Substitutions in a nanobody directed at a DUF3343 domain-containing protein

The site considered here, on a DUF3343 domain-containing protein from Eubacteriales, mixes nonpolar side chains with charged groups and exposed backbone across helix, loop and strand. A binder must cover the nonpolar surface while supplying partners for the polar groups it removes from water.

Target sequence: MEKFMFIAFRSREHTVKFFEEMRSRGIVGTVINTPREAEAGCGLSVRFSPRQKNAVLSILERHGFSSFIGVFEATATDGKRFVRPA

Starting nanobody (VHH) sequence: QVQLVESGGGSVQAGGSLRLSCVASGDSNILQLFGWFRQAPGKEREGVAALYRNDGKTYYADSVKGRFTVSLDNAKNTVYLQMNSLKPEDTALYYCAASLLNPEDVFDPSNYRYWGQGTQVTVSA

Computed backbone of the complex, before any changes:
Amino acid sequence: MEKFMFIAFRSREHTVKFFEEMRSRGIVGTVINTPREAEAGCGLSVRFSPRQKNAVLSILERHGFSSFIGVFEATATDGKRFVRPA
Amino acid sequence: QVQLVESGGGSVQAGGSLRLSCVASGDSNILQLFGWFRQAPGKEREGVAALYRNDGKTYYADSVKGRFTVSLDNAKNTVYLQMNSLKPEDTALYYCAASLLNPEDVFDPSNYRYWGQGTQVTVSA
């Protein structure tokens, strides 16, 4: 069982900017295609470990991201993925 | 920075109604869950009503079901609590609260990052 989180934006530019803010602060993350299970449309998200949740939320609070959709939790088991809003 | 400011509190006789308002200012588009809590003197803070922004689902404490209604006006970033059929036991300081996340336990105060200053509601017998 694998568990990760991701933060989704309607704007690809905002996703890249958020990722760059994470990198500048030493927060490990990966740009991914937004999982279809989130039903958040076609776009990009930043995947990160649940351990880093508070650090990620801190970036969101300090910087205005008008295209923010939500933070999600994903669990992957046996090739199936379950996604819910975090 | 997000700020929450409550208004609409006051004194009313039992059976009366009040409408509380909570204006969210600043970068409030990041807020995902809104809650109303209350605290009477000498008692612990308790959850009253909650609303998820994304799907509009609402939750109520058993003591207020059928009497209170929570709602959100997204255009004004304002959360309302309509309180009908008020009872003396509803007397309390009422707080608006908000979260960046969508926790399952909407009445746990530790799940809320932002809090207003509170507005007093006093219900006379």
């Amino acid at each position: 069982m694998e568990k990760f989180m991701f933060i989704a934006f309607r704007s690809r530019e905002h996703t890249v900017k958020f990722f760059e803010e994470m990198r500048s602060r030493g927060i490990v993350g990966t740009v991914i295609n937004t999982p279809r299970e989130a039903e958040a449309g076609c776009g990009l998200s930043v995947r990160f470990s649940p351990r880093q949740k508070n650090a990620v939320l801190s970036i969101l609070e300090r910087h205005g991201f008008s295209s923010f959709i939500g933070v999600f939790e994903a669990t992957a088991t046996d090739g199936k993925r379950f996604v819910r809003p975090a | 920075q997000v700020q929450l400011v409550e208004s609409g509190g006051g004194s009313v006789q039992a059976g009366g109604s009040l409408r509380l308002s909570c204006v969210a200012s600043g970068d409030s588009n990041i807020l995902q869950l809104f809650g109303w809590f209350r605290q009477a003197p000498g008692k612990e803070r308790e959850g009253v009503a909650a609303l998820y922004r994304n799907d509009g689902k609402t939750y109520y404490a058993d003591s207020v079901k059928g009497r209170f209604t929570v709602s959100l006006d997204n255009a004004k970033n304002t959360v309302y609590l309509q309180m009908n059929s008020l009872k003396p036991e509803d007397t309390a300081l009422y707080y608006c609260a908000a979260s960046l996340l969508n926790p399952e336990d909407v009445f746990d105060p530790s799940n809320y990052r932002y809090w207003g200053q509170g507005t007093q509601v006093t219900v006379s017998a």

All complexes are modeled, and the binding outcomes are predictions drawn from them, not measurements. Numbering is sequential along each chain and follows no antibody scheme. Substitutions are always in the binder, and each variant is made from and compared with the working design, the best up to that point.

Under L101F and R113Y, both in CDR3, predicted binding to the target is worse. Binder L101 originally rests against target L57, V71 and A86, while binder R113 forms a salt bridge with target E61. The variant cannot be placed reliably on the target, so added bulk and lost charge both remain possible causes. The starting sequence stays as the working design.

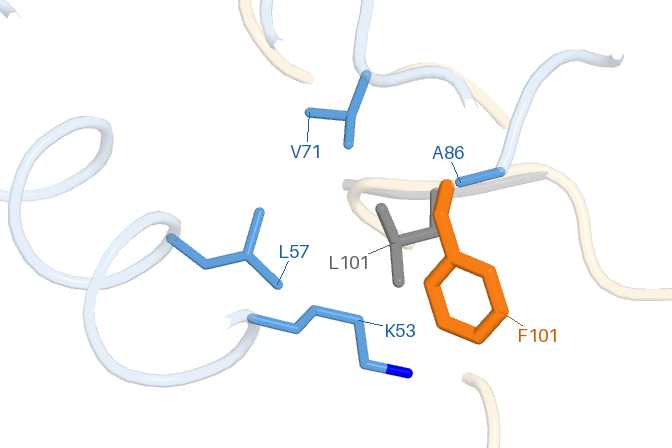
L101F overlaid on the earlier pose, with the old side chain gray, the new one orange, and target K53, L57, V71 and A86 blue. The close-ups each come from a single predicted structure, whose polar contacts are dashed; the text counts only contacts that most of the models share.

Predicted affinity following L101I alone turns out much lower, and leucine is retained. Again the model settles on no dependable arrangement. Isoleucine matches leucine in size but branches closer to the backbone, which suggests that the patch formed by target L57, V71 and A86 is sensitive to shape as well as hydrophobicity.

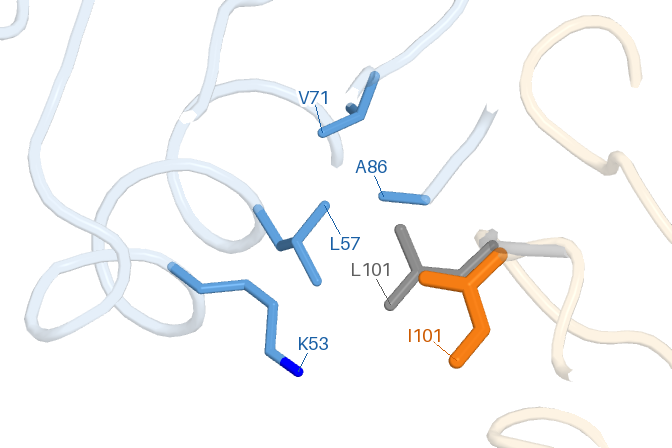
L101I overlaid on the earlier pose, beside target K53, L57, V71 and A86.

With Y114K in CDR3, computed affinity improves over the working design. Tyrosine donates a hydrogen bond to target E61, whereas lysine lies against the same glutamate and forms a salt bridge, a plausible source of the gain. Nearby, binder L100 reaches target L60, and binder R113 loses its packing against target E61. Y114K is carried forward.

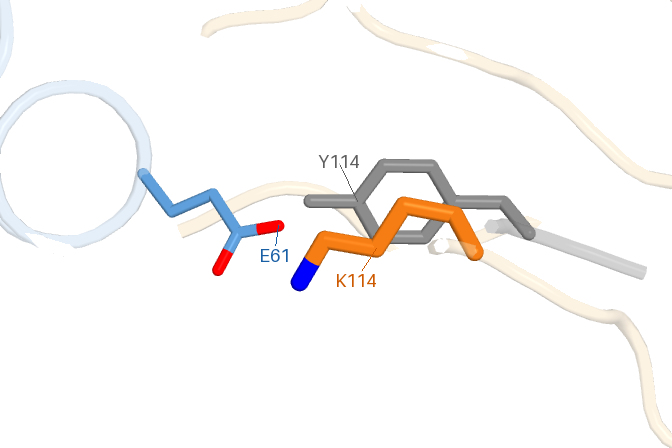
Y114K beside target E61.

What N29T in CDR1 does is reduce predicted binding. Asparagine hydrogen bonds to the backbone of target F65, but the shorter threonine only grazes target S66. Binder Q32 gains contact with target F68, and binder E104 a salt bridge with target R84, apparently without making up the difference. Asparagine stays.

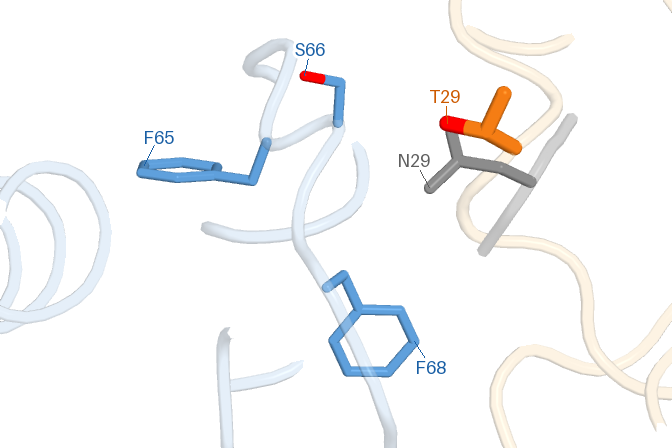
N29T with target F65, S66 and F68.

N29D and L101I on the binder bring modeled binding far down, and neither is kept. Their positions previously engage the backbone of target F65 and the target patch of K53, L57, V71 and A86, respectively, but the new contacts are too uncertain to describe. Since L101I is very costly alone, the effect of aspartate cannot be judged.

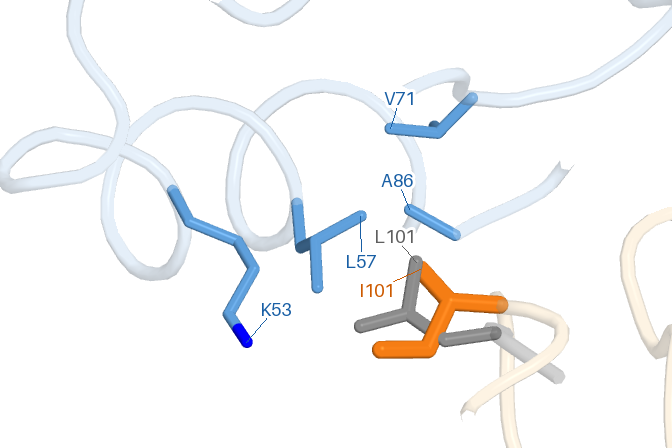
L101I among target K53, L57, V71 and A86.

Under Q32Y and L101I, binding is predicted to be far worse, and the pair is dropped. Binder Q32, in CDR1, only skims target F68 and I69. No trustworthy complex emerges to show whether tyrosine would use that surface, and any benefit may be masked by the isoleucine.

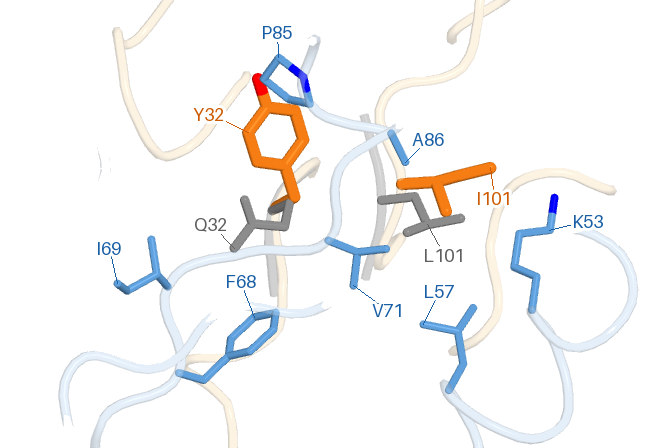
L101I and Q32Y overlaid on the earlier pose, near target L57, F68, I69, V71 and A86.

Computed affinity following Q32R and N102M turns out higher. Where glutamine made only glancing contact, binder R32 lies against target F68 and hydrogen bonds to the backbone of target I69. Arginine's long chain and polar tip seem suited to a ring beside exposed backbone. In CDR3, methionine keeps asparagine's contact with target P85, though a main-chain hydrogen bond to target A86 is lost. Binder Y52 also meets target P85, and binder N29 gains packing and a backbone hydrogen bond at target S66. Both substitutions are carried forward, their separate contributions unknown.

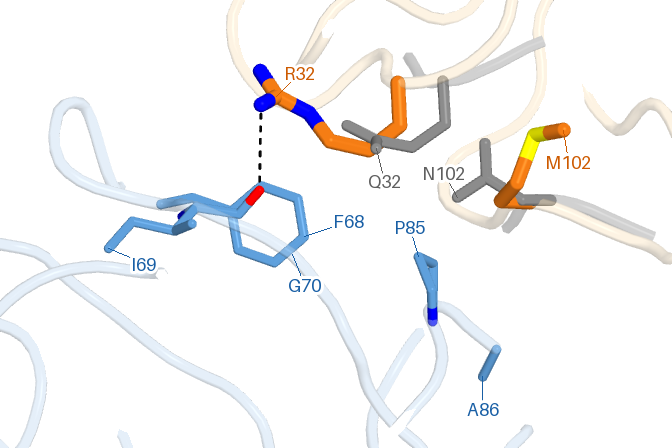
N102M and Q32R with target F68, I69, G70, P85 and A86.

With Y52Q and L101Y, predicted affinity is greatly diminished. The pair removes a CDR2 ring from target P85 and puts a larger, partly polar ring in place of the leucine beside target L57 and V71. Either could disturb the fit, but the variant's placement is too uncertain to tell. Neither is adopted.

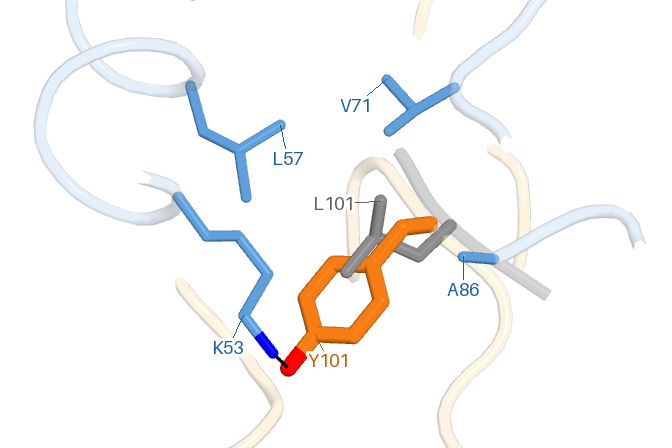
L101Y beside target K53, L57, V71 and A86.

The effect of L100I in CDR3 is to reduce modeled binding sharply. Isoleucine keeps leucine's contacts with target L57, L60 and E61 and even adds target F68. However, binder N29 loses its hydrogen bond to target S66, and binder K114 its salt bridge with target E61. The altered branching may displace these polar contacts, and leucine is kept.

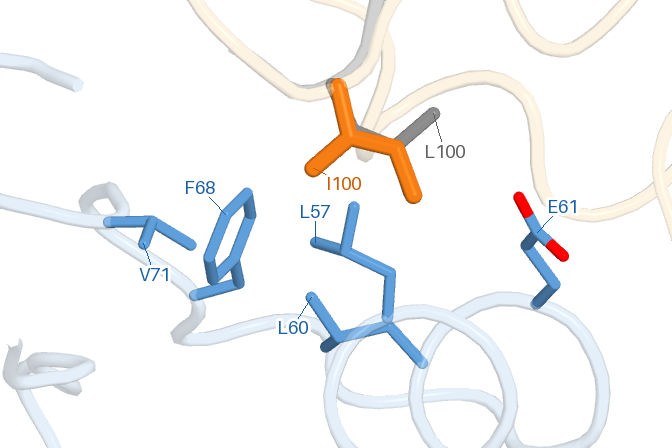
L100I with target L57, L60, E61, F68 and V71.

I30F and L101F on the binder move predicted binding down. In CDR1, isoleucine touches target L60, E61 and F68, of which phenylalanine keeps only the last. Binder position 101 loses target V71, and binder L100 loses target L60. New links from binder M102 to target A86 and from binder E104 to target R84 seem insufficient to offset the poorer nonpolar fit. Both substitutions are discarded.

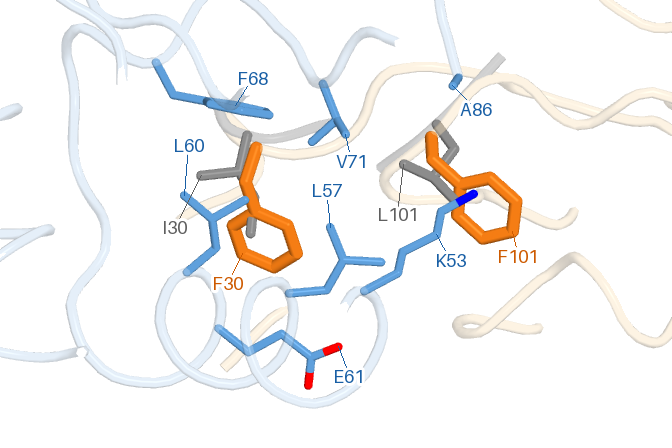
L101F and I30F near target L57, L60, E61, F68, V71 and A86.

Under N54V in CDR2, computed binding is far worse, so the working design stands. Valine's side chain cannot reproduce asparagine's hydrogen bond to the backbone of target I69 and finds no lasting contact. Binder N29 also releases target F65 and S66, while binder R32 gains a hydrogen bond to the backbone of target F68, and binder R113 one to the target's own N54. The cost may reflect this wider rearrangement.

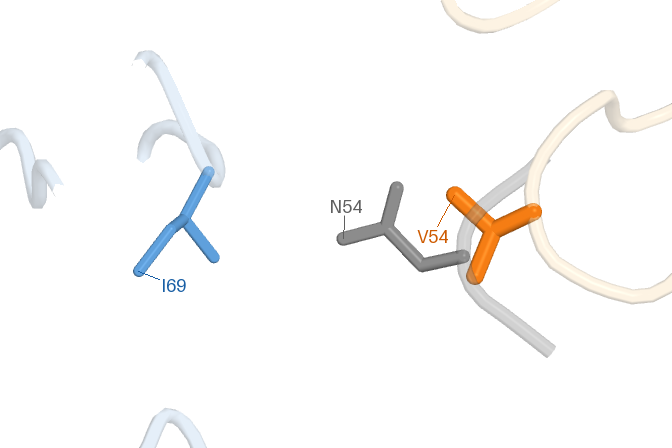
Binder N54V beside target I69.

Predicted affinity following K114H turns out essentially unchanged. A hydrogen bond replaces the salt bridge to target E61, and binder N29 loses its contacts with target F65 and S66. The glutamate apparently accepts a hydrogen-bond donor in place of a full positive charge. Lysine remains in the working design.

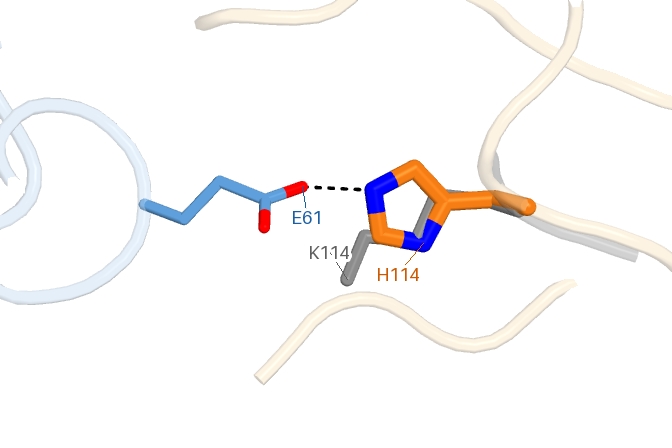
K114H beside target E61.

With I30V, expected affinity is diminished. Valine still touches target L60 and F68 but, one carbon smaller, no longer reaches target E61, which also loses its salt bridge with binder K114. Isoleucine's extra reach may help organize this region, and it is retained.

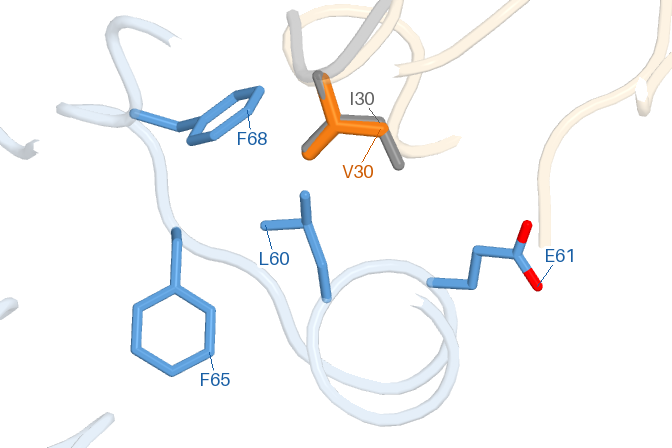
I30V with target L60, E61, F65 and F68.

What Y52K and K114S do is greatly weaken predicted binding. Packing against target P85 and the salt bridge with target E61 both disappear, and neither new side chain engages the target consistently. Serine is probably too short to reach the glutamate. Binder N29 also loses its hydrogen bonds and binder I30 its contact with target E61, although binder R32 gains a bond to the backbone of target F68. The cost cannot be apportioned, and both are dropped.

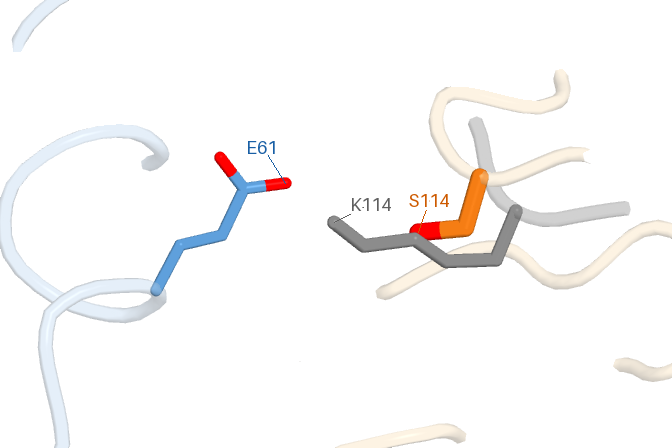
K114S beside target E61.

Y52W on the binder takes computed binding far below that of the working design. Tryptophan rests against target P85 as tyrosine does, and binder M102 gains a main-chain hydrogen bond with target A86. These contacts do not explain the loss. Tyrosine stays.

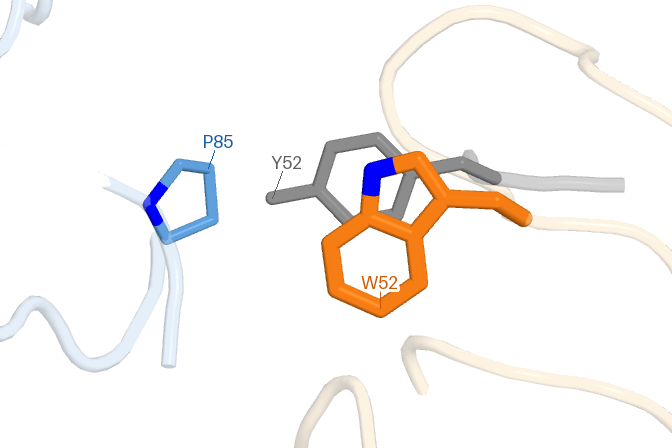
Y52W beside target P85.

Under D27H in CDR1, predicted binding is better. Aspartate merely brushes target G64, whereas histidine lies against target H63 and G64 and hydrogen bonds to the backbone of target R62. Binder I30 also reaches target G64, though binder N29 loses its bond to target S66. A ring that can donate a hydrogen bond plausibly suits the carbonyls at this helix end better than a carboxylate does. D27H is carried forward.

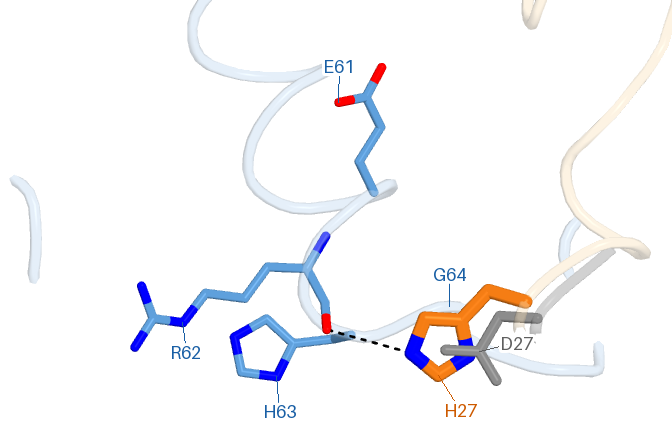
D27H with target E61, R62, H63 and G64.

Modeled affinity following N29T, now made in the updated working design, turns out about the same. The hydrogen bond to the backbone of target F65 again gives way to faint contact, and binder Y52 slips from target P85. Given the earlier penalty, the value of this bond appears to depend on the surrounding sequence. Asparagine is kept.

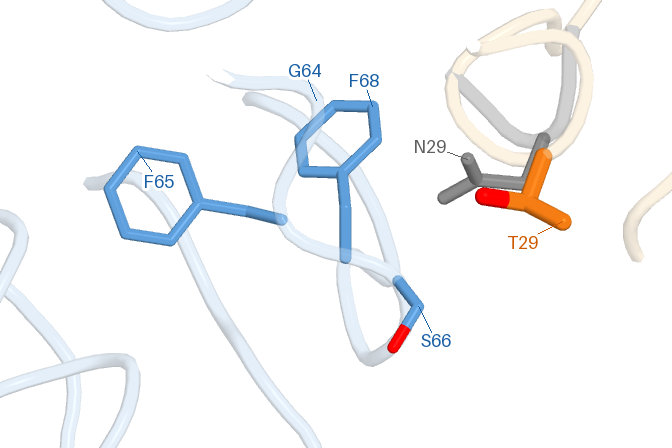
N29T with target G64, F65, S66 and F68.

With binder N54F, predicted affinity is roughly retained, and the working design is unchanged. Like valine, phenylalanine loses the bond to target I69 and makes no persistent contact. Binder N29, Y52 and L101 lose contacts with target F65, P85 and K53, respectively, while binder Q1 and R32 gain bonds to the backbone of target E61 and F68. Loss of asparagine's bond therefore seems insufficient to explain the valine result.

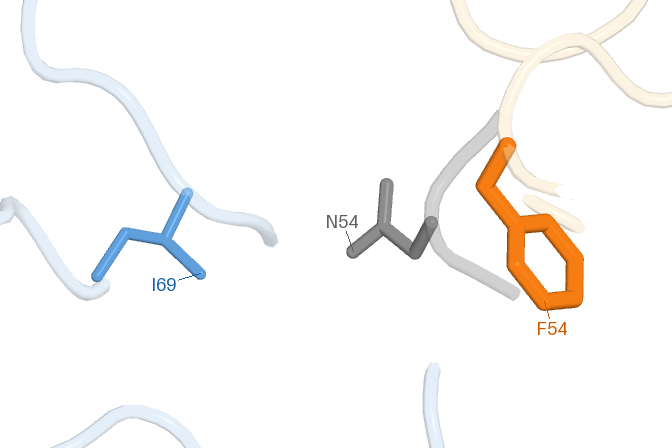
Binder N54F beside target I69.

The effect of E104R and K114Y together is to boost predicted binding, and both are adopted. The restored tyrosine packs against target E61 and exchanges the salt bridge for a hydrogen bond, while binder L100 loses target L60. In CDR3, glutamate scarcely touches target R84, but arginine lies against it despite their like charges. Guanidinium groups can stack, which may offset the repulsion. The earlier advantage of lysine over tyrosine points toward E104R, but no variant isolates it.

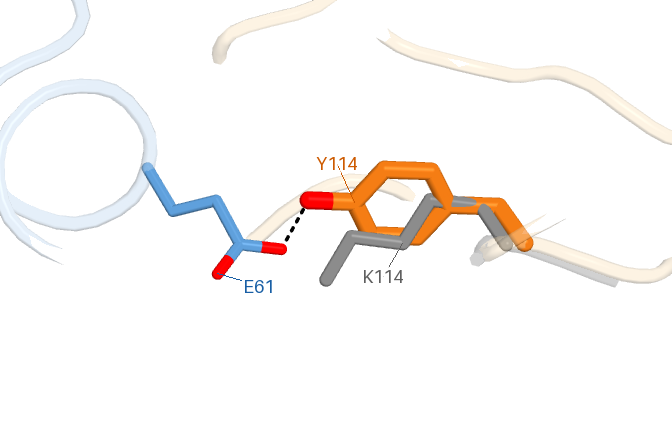
K114Y beside target E61.

This variant is the best overall, with a confidently modeled interface and predicted binding far better than at the start. It carries D27H, Q32R, N102M and E104R, with binder position 114 back at its original tyrosine.

Final sequence: QVQLVESGGGSVQAGGSLRLSCVASGHSNILRLFGWFRQAPGKEREGVAALYRNDGKTYYADSVKGRFTVSLDNAKNTVYLQMNSLKPEDTALYYCAASLLMPRDVFDPSNYRYWGQGTQVTVSA

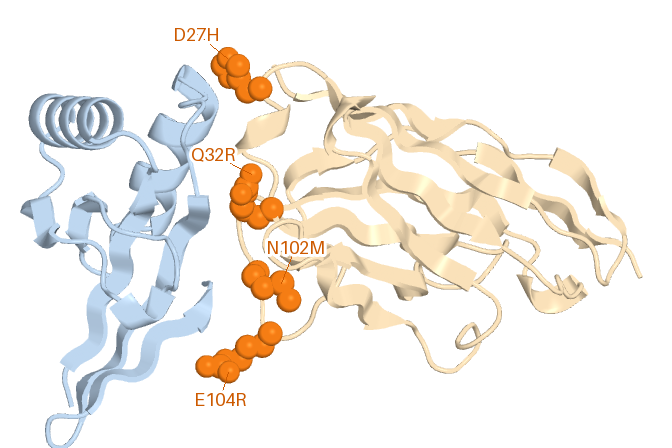
The final complex, with the target pale blue, the binder pale orange and side chains that differ from the start as orange spheres.

The predictions favor an aliphatic center of closely specified shape: binder I30 against target L60 and F68, binder L100 against target L57 and E61, and binder L101 against target L57, V71 and A86. They also favor long polar partners for target E61, with a salt bridge from binder R113 and a donor such as tyrosine, lysine or histidine at binder position 114.

Around this center, the favored design sets binder H27 against target H63 and G64, and binder R32 against target F68 and the backbone of target I69. Binder Y52 and M102 cover target P85, and binder R104 meets target R84, although R32, M102 and R104 are supported only by paired substitutions. Binder N29 and N54 offer amides to the target backbone and are the safest choices seen, even though each can be replaced in some settings.

The predictions argue against isoleucine at binder positions 100 and 101, valine at 30 and 54, and tryptophan at 52. Less directly, from paired substitutions, they disfavor aromatic rings at binder positions 30 and 101, removal of the ring at 52, and a short side chain at 114. Seemingly conservative substitutions at the nonpolar center deserve particular caution, since a change in branching alone can carry a large predicted cost.